# Mutational analysis of a minibinder against glycine cleavage system H protein

The site poses a mixed chemical problem: a binder must cover exposed aliphatic and aromatic side chains while accommodating nearby carboxylates and a serine-rich stretch. The target is the glycine cleavage system H protein of Desulforamulus ferrireducens, and the binder is an 86-residue helical miniprotein. All structures and binding outcomes here are computed, and none has been measured.

Target sequence: MEVKMKKYSKEHQWIEVMGNRGRMGITKFASEQLGNIVYLELPTVGDQTTANEPMTIVESVKSSSDVYSPVSGEVVAVNEELGDAPELLNEDPEGKAWIAEILLDNPVELEDLMTEEEYFDFIK

Starting binder: NAFERLMLRLFRQVAGNHVDQLLDARATAASRADLRRQTEILERRFTKVYNFFQKKLTKNGASEEAKQKVRDVFNTMMPVFDDFLQ

Predicted starting complex, target first:
């Protein structure tokens, strides 16, 4: 029986957690604000992340922006498809365009993140 | 072709946004050393995007003329980065 929990950060990332692992990416709101995304630097498996600190970069026609990590942990997988097709971040940012899977160091950090309802109120 | 025109247009837009970010860094940097550091970061990121665009053009069989147009934009930006590094 699988229980998934989806959470959102103030820096416009989502994380979908099952057990002690979570897949993260940018929200649809962030994707729309960025415009056409032209480049994503993939994180490296083995990288350590720190909650609310930059973990990689995204380039769009509008800006060069940091992608912050929503949680502290270790990158255990990356979405290699994004290396060749960063435009997936515009097409399906909260599905196919997940960026990294993180093994959580500190699950209590999830309590600092927003639910979907709280996030939608936040971006109003 | 349409792909080549799209790639050039997108790269020109990326160049423009990097100029905008350089101007913002000049206005807000805490010191000359801070401005230099921010400029080096932006130049490195721009170079990564350039290399990615050239790789994508090559993979899609783009003409040498199309690759040269993107390279011309890249070369136009190098003096801009140099000005901010002084």
């Amino acid at each position: 029986m699988e229980v998934k929990m989806k959470k959102y950060s103030k820096e416009h990332q989502w994380i979908e957690v099952m057990g002690n692992r979570g897949r993260m990416g940018i929200t649809k709101f962030a994707s729309e604000q960025l415009g056409n995304i032209v480049y994503l630097e993939l994180p490296t498996v083995g990288d350590q992340t720190t909650a609310n600190e930059p973990m990689t970069i995204v380039e769009s026609v509008k800006s060069s922006s940091d992608v912050y990590s929503p949680v502290s942990g270790e990158v255990v997988a990356v979405n290699e498809e994004l290396g060749d097709a960063p435009e997936l971040l515009n097409e399906d940012p909260e599905g196919k365009a997940w960026i990294a899977e993180i093994l959580l160091d500190n699950p209590v950090e999830l309590e600092d993140l927003m639910t979907e309802e709280e996030y939608f109120d936040f971006i109003k | 072709n349409a792909f080549e025109r799209l790639m050039l247009r997108l790269f020109r837009q990326v160049a423009g946004n990097h100029v905008d970010q350089l101007l913002d860094a000049r206005a807000t940097a805490a010191s000359r050393a801070d401005l230099r550091r921010q400029t080096e970061i932006l130049e490195r990121r721009f170079t990564k995007v350039y290399n990615f665009f050239q790789k994508k053009l090559t993979k899609n069989g783009a003409s040498e003329e199309a690759k040269q147009k993107v390279r011309d934009v890249f070369n136009t930006m190098m003096p801009v980065f140099d000005d901010f590094l002084q």

Initially, binder helix 1 lies against target Val38 and the Glu59 to Ser63 segment. Helix 2 covers target Tyr39, Ile57 and Pro86 and pairs basic side chains with target Glu41, Asp66, Asp84 and Glu87. Each trial mutates the incumbent, the best binder up to that point, and is compared with it.

## Trial 1: p.Gln13Trp

The binder is changed by p.Gln13Trp, and the predicted consequence for binding is severe impairment. Like the glutamine, the indole on helix 1 rests against target Val61. However, binder Asn17 loses its packing against target Val61 and Lys62, and binder Arg45 its hydrogen bond to target Ser64, suggesting that the ring disturbs the surrounding fit. Gln13 stays.

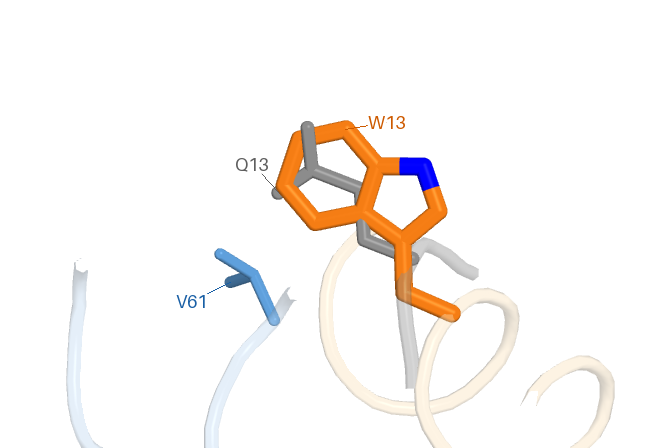
Binder p.Gln13Trp beside target Val61, with the old side chain gray, the new one orange and target residues blue. Throughout, dashed lines are the polar contacts of just the one model drawn; the text counts only contacts that most of the models share.

## Trial 2: p.Asn17Ser

Checked in silico, p.Asn17Ser looks like an upgrade. The helix 1 asparagine hydrogen-bonds to the backbone of target Ser60 and Val61 and touches Val61 through Ser63, whereas serine keeps only the Lys62 contact. Binder His18 loses its hydrogen bond to target Glu59, but binder Gln21 now reaches target Ser63 and the Ser64 backbone. A smaller residue may let the helix settle better against this loop. The variant becomes the incumbent.

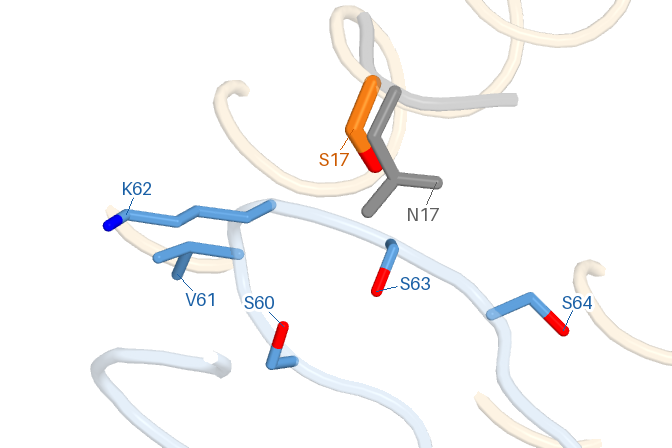
Binder p.Asn17Ser with target Ser60 through Ser64.

## Trial 3: p.Leu10Arg, p.Val14Ala, p.Lys48Arg and p.Lys59Val

The complex bearing p.Leu10Arg, p.Val14Ala, p.Lys48Arg and p.Lys59Val is predicted to be far looser than the incumbent's. In the incumbent, binder Leu10 and Val14 cover target Val38, while binder Lys48 and Lys59 pair with target Glu41 and Asp84. The variant cannot be placed reliably, so its contacts are unknown. Poorer nonpolar cover of Val38 is a possible cause, but no single mutation can be blamed. All four are dropped.

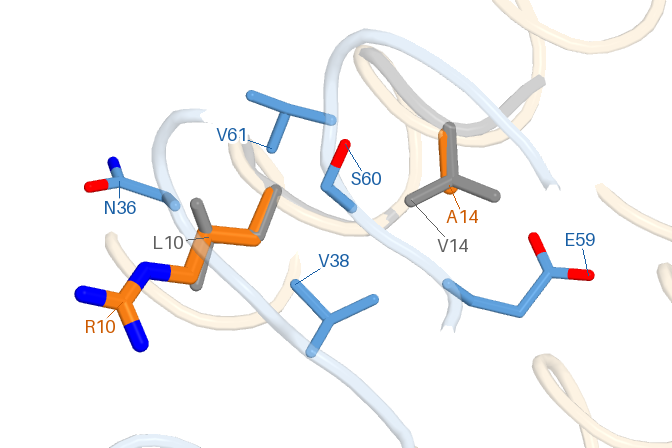
Binder p.Leu10Arg and p.Val14Ala, overlaid on the earlier design's pose, near target Asn36, Val38 and Val61.

## Trial 4: p.Phe53Ile

With p.Phe53Ile, the modelled binder holds the target about as firmly as the incumbent does. The helix 2 phenylalanine leans on target Val38, which isoleucine only grazes, and binder His18 regains its hydrogen bond to target Glu59. The ring appears dispensable, and the incumbent is unchanged.

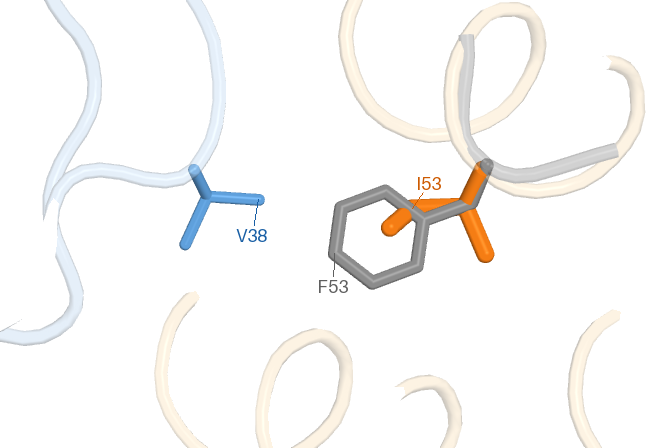
Binder p.Phe53Ile beside target Val38.

## Trial 5: p.Leu10Gln

The p.Leu10Gln variant is expected to bind about as tightly as the incumbent. Glutamine on helix 1 preserves leucine's contact with target Val38 and adds target Val61, while binder Gln21 disengages. Its methylene groups presumably supply enough nonpolar surface. The mutation is not adopted here.

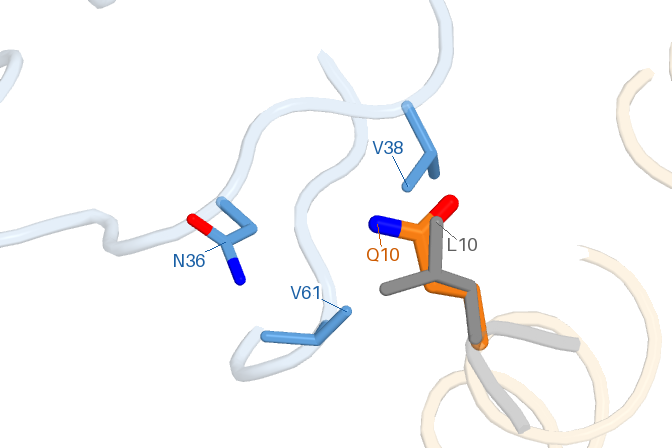
Binder p.Leu10Gln with target Asn36, Val38 and Val61.

## Trial 6: p.Gln21Ala

Introducing p.Gln21Ala has no net effect on predicted binding. Alanine gives up this helix 1 position's contact with target Ser63 and its hydrogen bond to the Ser64 backbone, so these interactions seem to contribute little. The incumbent stands.

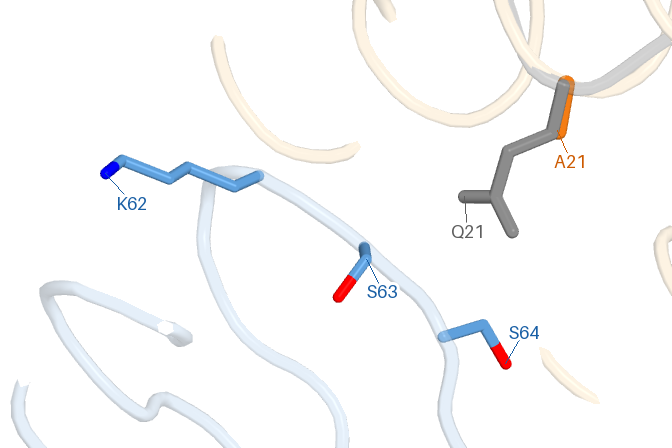
Binder p.Gln21Ala near target Lys62, Ser63 and Ser64.

## Trial 7: p.Lys59His

Evaluated computationally, p.Lys59His looks neutral. The helix 2 lysine forms a salt bridge with target Asp84, whereas histidine makes no persistent contact. An ion pair can be worth little when water solvates both partners well, which may apply here. Lys59 remains.

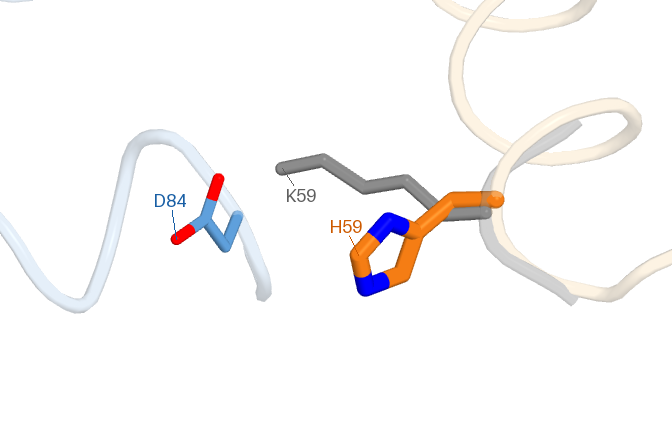
Binder p.Lys59His near target Asp84.

## Trial 8: p.Val14Gln, p.Gln21Tyr, p.Arg45Gly and p.Lys59Arg

With p.Val14Gln, p.Gln21Tyr, p.Arg45Gly and p.Lys59Arg, the computed complex is likely much looser than the incumbent's. No dependable binding geometry emerges. The replaced residues contact target Val38, Ser63 and Ser64, Ile57 through Asp66, and Asp84, respectively. Glycine cannot reproduce binder Arg45's salt bridge to Asp66 and may destabilize helix 2, but its effect is not isolated. The set is discarded.

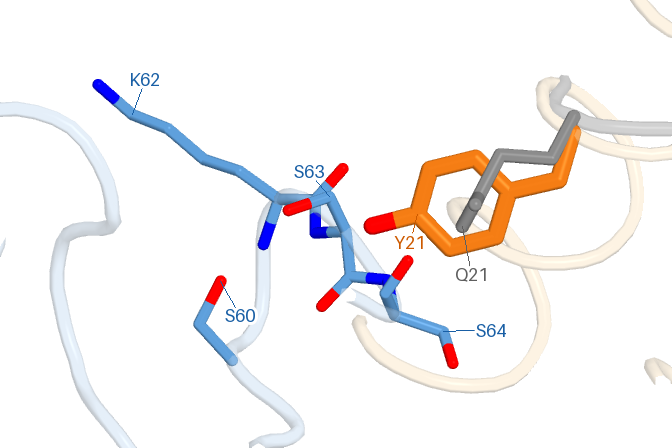
Binder p.Gln21Tyr, overlaid on the earlier design's pose, near target Ser60 and Lys62 through Ser64.

## Trial 9: p.Gln13Ile

Carrying p.Gln13Ile, the binder is predicted to hold the target far less firmly. Contact with target Val61 persists, but binder Leu10 leaves target Val38, and binder Ser17 trades packing against target Lys62 for a bond to its backbone. Both hydrophobic replacements disturb neighboring contacts, suggesting that flexible, polar glutamine fits this position better. It is retained.

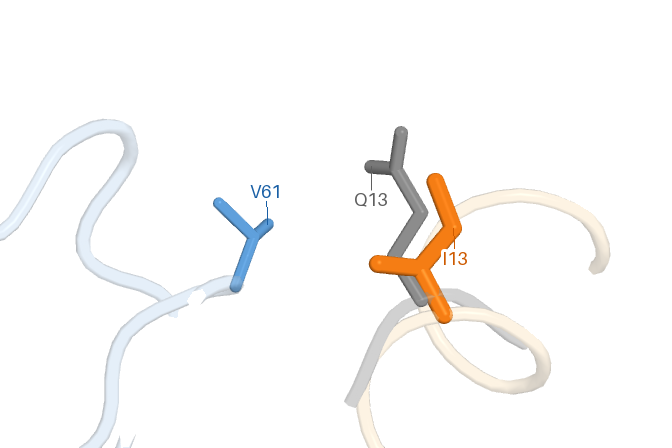
Binder p.Gln13Ile beside target Val61.

## Trial 10: p.His18Lys

The p.His18Lys variant matches the incumbent in predicted affinity. Histidine on helix 1 only brushes target Glu59 and Ser64, while lysine forms a salt bridge with Glu59. Binder Val14 and Ser17 engage target Val61, and binder Gln21 loses its contacts. The added charge pairing brings no apparent net gain, and the incumbent is kept.

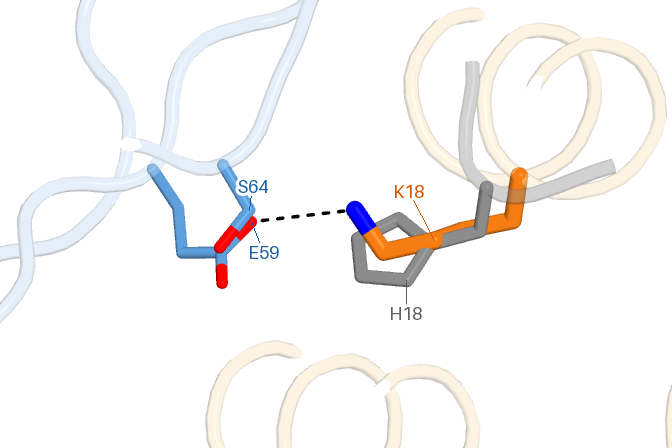
Binder p.His18Lys with target Glu59 and Ser64.

## Trial 11: p.Leu10Glu

The mutation p.Leu10Glu causes a large impairment of modelled binding. Glutamate abandons target Val38, instead hydrogen-bonding to target Asn36 and touching Val61. Binder Phe52 gains contact with Val38, but binder Ser17 and Gln21 lose their contacts. Because similarly sized glutamine is tolerated, the likely liability is negative charge beside nonpolar residues on an acidic target. The variant is rejected.

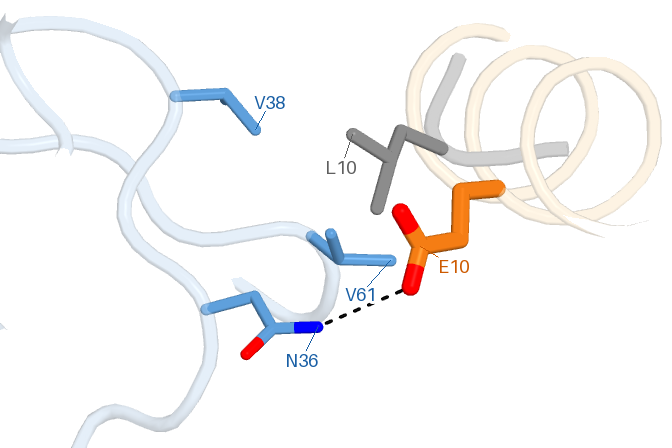
Binder p.Leu10Glu with target Asn36, Val38 and Val61.

## Trial 12: p.Lys59Asn

In silico, p.Lys59Asn appears to make no difference. Asparagine, like histidine, forfeits the salt bridge to target Asp84 and finds no lasting partner, reinforcing the inference that this pair is optional. The incumbent continues.

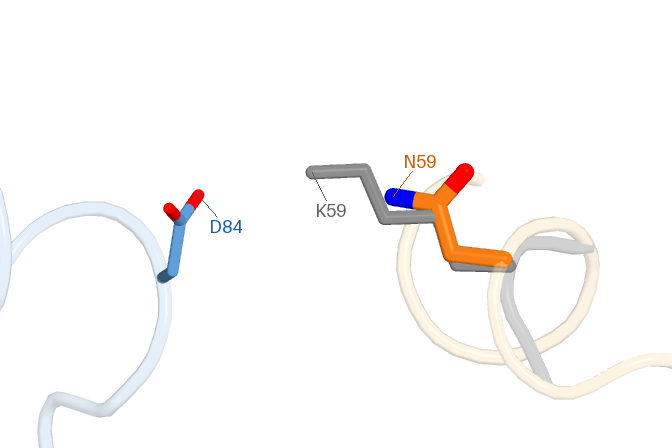
Binder p.Lys59Asn near target Asp84.

## Trial 13: p.Arg45Lys

The complex bearing p.Arg45Lys is predicted to be much looser than the incumbent's. Lysine on helix 2 keeps the contact with target Ile57 and the hydrogen bond to Ser64 but loses the salt bridge to Asp66. Binder Gln21 also disengages, and binder Ser17 bonds to the target Lys62 backbone. Arginine's longer reach and broad guanidinium group are probably needed to engage Ser64 and Asp66 together. Arg45 stays.

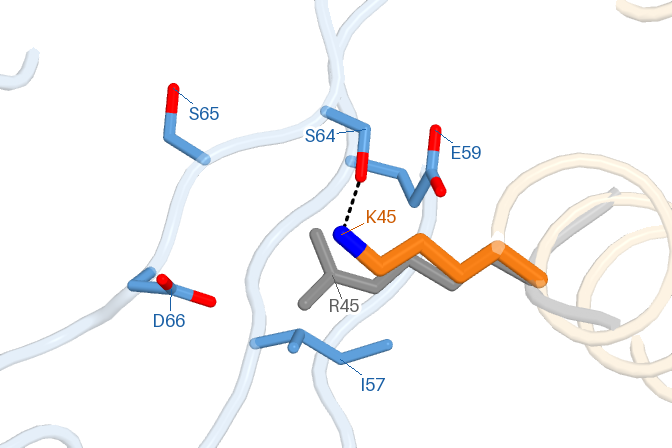
Binder p.Arg45Lys with target Ile57, Glu59, Ser64 and Asp66.

## Trial 14: p.His18Arg

With p.His18Arg, the modelled binder holds the target more firmly. Where histidine makes only glancing contact, arginine forms a salt bridge with target Glu59, hydrogen-bonds to the Ser60 and Ser63 backbone, and lies against Ser63 and Ser64. Binder Val14 and Ser17 also engage target Val61. Lysine provides the same salt bridge and Val61 contacts without benefit, so the advantage plausibly comes from arginine's additional grip on the loop, with binder Gln21 still engaged. This variant becomes the incumbent.

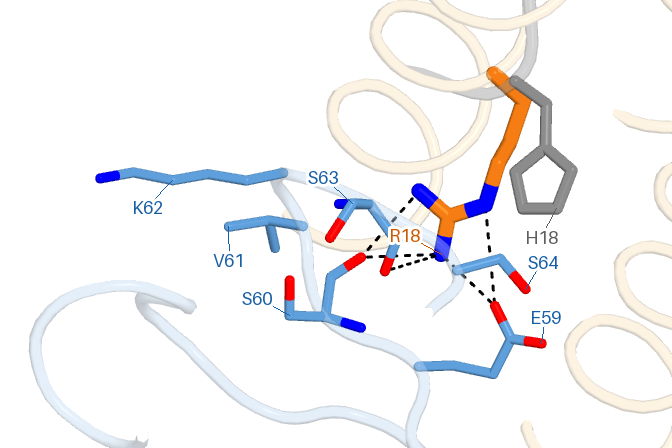
Binder p.His18Arg with target Glu59 through Ser64.

## Trial 15: p.Lys56Arg

The p.Lys56Arg variant is expected to bind as tightly as the incumbent. Either side chain forms a salt bridge from helix 2 to target Glu87, and arginine finds no further partner. The mutation is not adopted here.

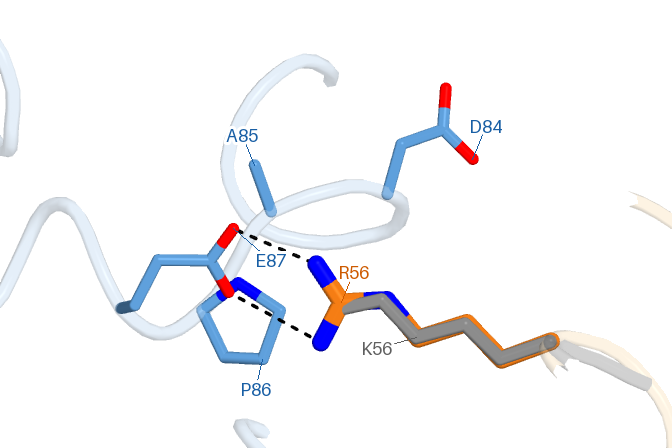
Binder p.Lys56Arg with target Asp84 through Glu87.

## Trial 16: p.Arg18Tyr, p.Leu42Met, p.Phe52His and p.Asn75Gln

The binder is changed by p.Arg18Tyr, p.Leu42Met, p.Phe52His and p.Asn75Gln, and predicted binding is strongly impaired. Tyr18 hydrogen-bonds to target Glu59 and Ser64 but lacks arginine's salt bridge and backbone bonds, while binder Ser17 and Gln21 lose hydrogen bonds too. His52 keeps phenylalanine's contacts with target Tyr39 and Pro86 and adds a bond to the Val38 backbone. Position 42 loses a marginal contact with target Ser64, and position 75, on helix 3, remains unengaged. Losing Arg18 plausibly contributes, although the effects cannot be separated. None is kept.

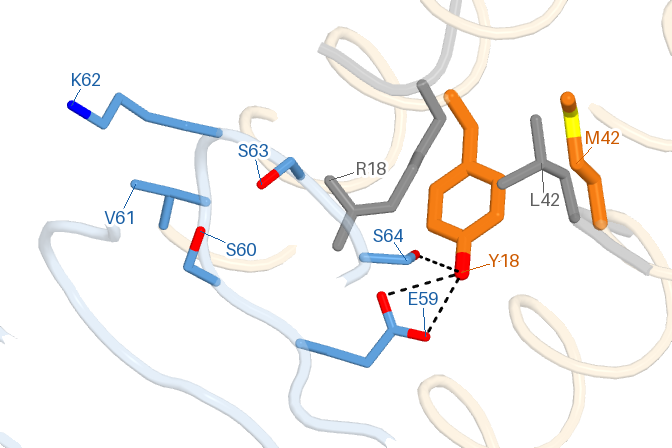
Binder p.Arg18Tyr and p.Leu42Met with target Glu59 through Ser64.

## Trial 17: p.Leu10Gln, p.Gln21Ala, p.Phe53Ile and p.Lys56Arg

Checked computationally, the combination of p.Leu10Gln, p.Gln21Ala, p.Phe53Ile and p.Lys56Arg looks like an upgrade. Gln10 rests against target Val38 and Val61, which leucine only skims in the incumbent. Ala21 and Ile53 relinquish their predecessors' contacts, and Arg56 maintains the salt bridge to target Glu87. Binder Val49 now reaches target Val38, and binder Phe52 reaches target Gly83. Each mutation is neutral alone, though all except p.Lys56Arg were tested before Arg18 was present. A collective adjustment in fit may explain the gain, and all four are carried forward.

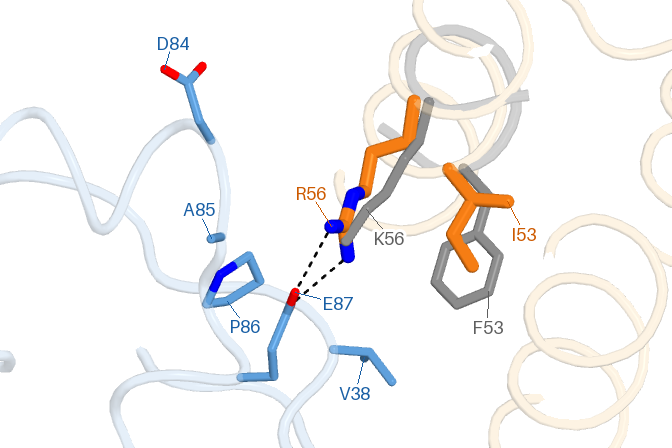
Binder p.Lys56Arg and p.Phe53Ile with target Val38 and Asp84 through Glu87.

## Final design and site requirements

The trial 17 variant is the best overall. It carries p.Leu10Gln, p.Asn17Ser, p.His18Arg, p.Gln21Ala, p.Phe53Ile and p.Lys56Arg, has a confidently modelled interface, and is predicted to bind far better than the starting design.

Final binder: NAFERLMLRQFRQVAGSRVDALLDARATAASRADLRRQTEILERRFTKVYNFIQKRLTKNGASEEAKQKVRDVFNTMMPVFDDFLQ

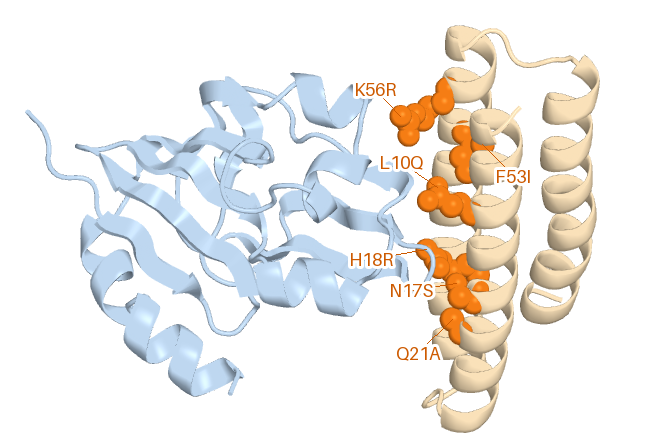
The final complex, with the target pale blue, the binder pale orange and side chains that differ from the start as orange spheres.

The predictions favor arginine at binder positions 18 and 45, where it links target Glu59 or Asp66 to the serine-rich stretch; lysine is no equal substitute at either. They also favor small serine at 17, glutamine at 13, and uncharged leucine or glutamine at 10. Binder Val14, Val49 and Phe52 together cover target Val38, Tyr39, Val61 and Pro86, and binder Lys48 pairs with target Glu41, although these positions are never mutated alone.

Binder position 56 accepts either lysine or arginine opposite target Glu87, while positions 21, 53 and 59 can surrender their contacts at little predicted cost. The substitutions to avoid are tryptophan or isoleucine at 13, glutamate at 10, and lysine at 45.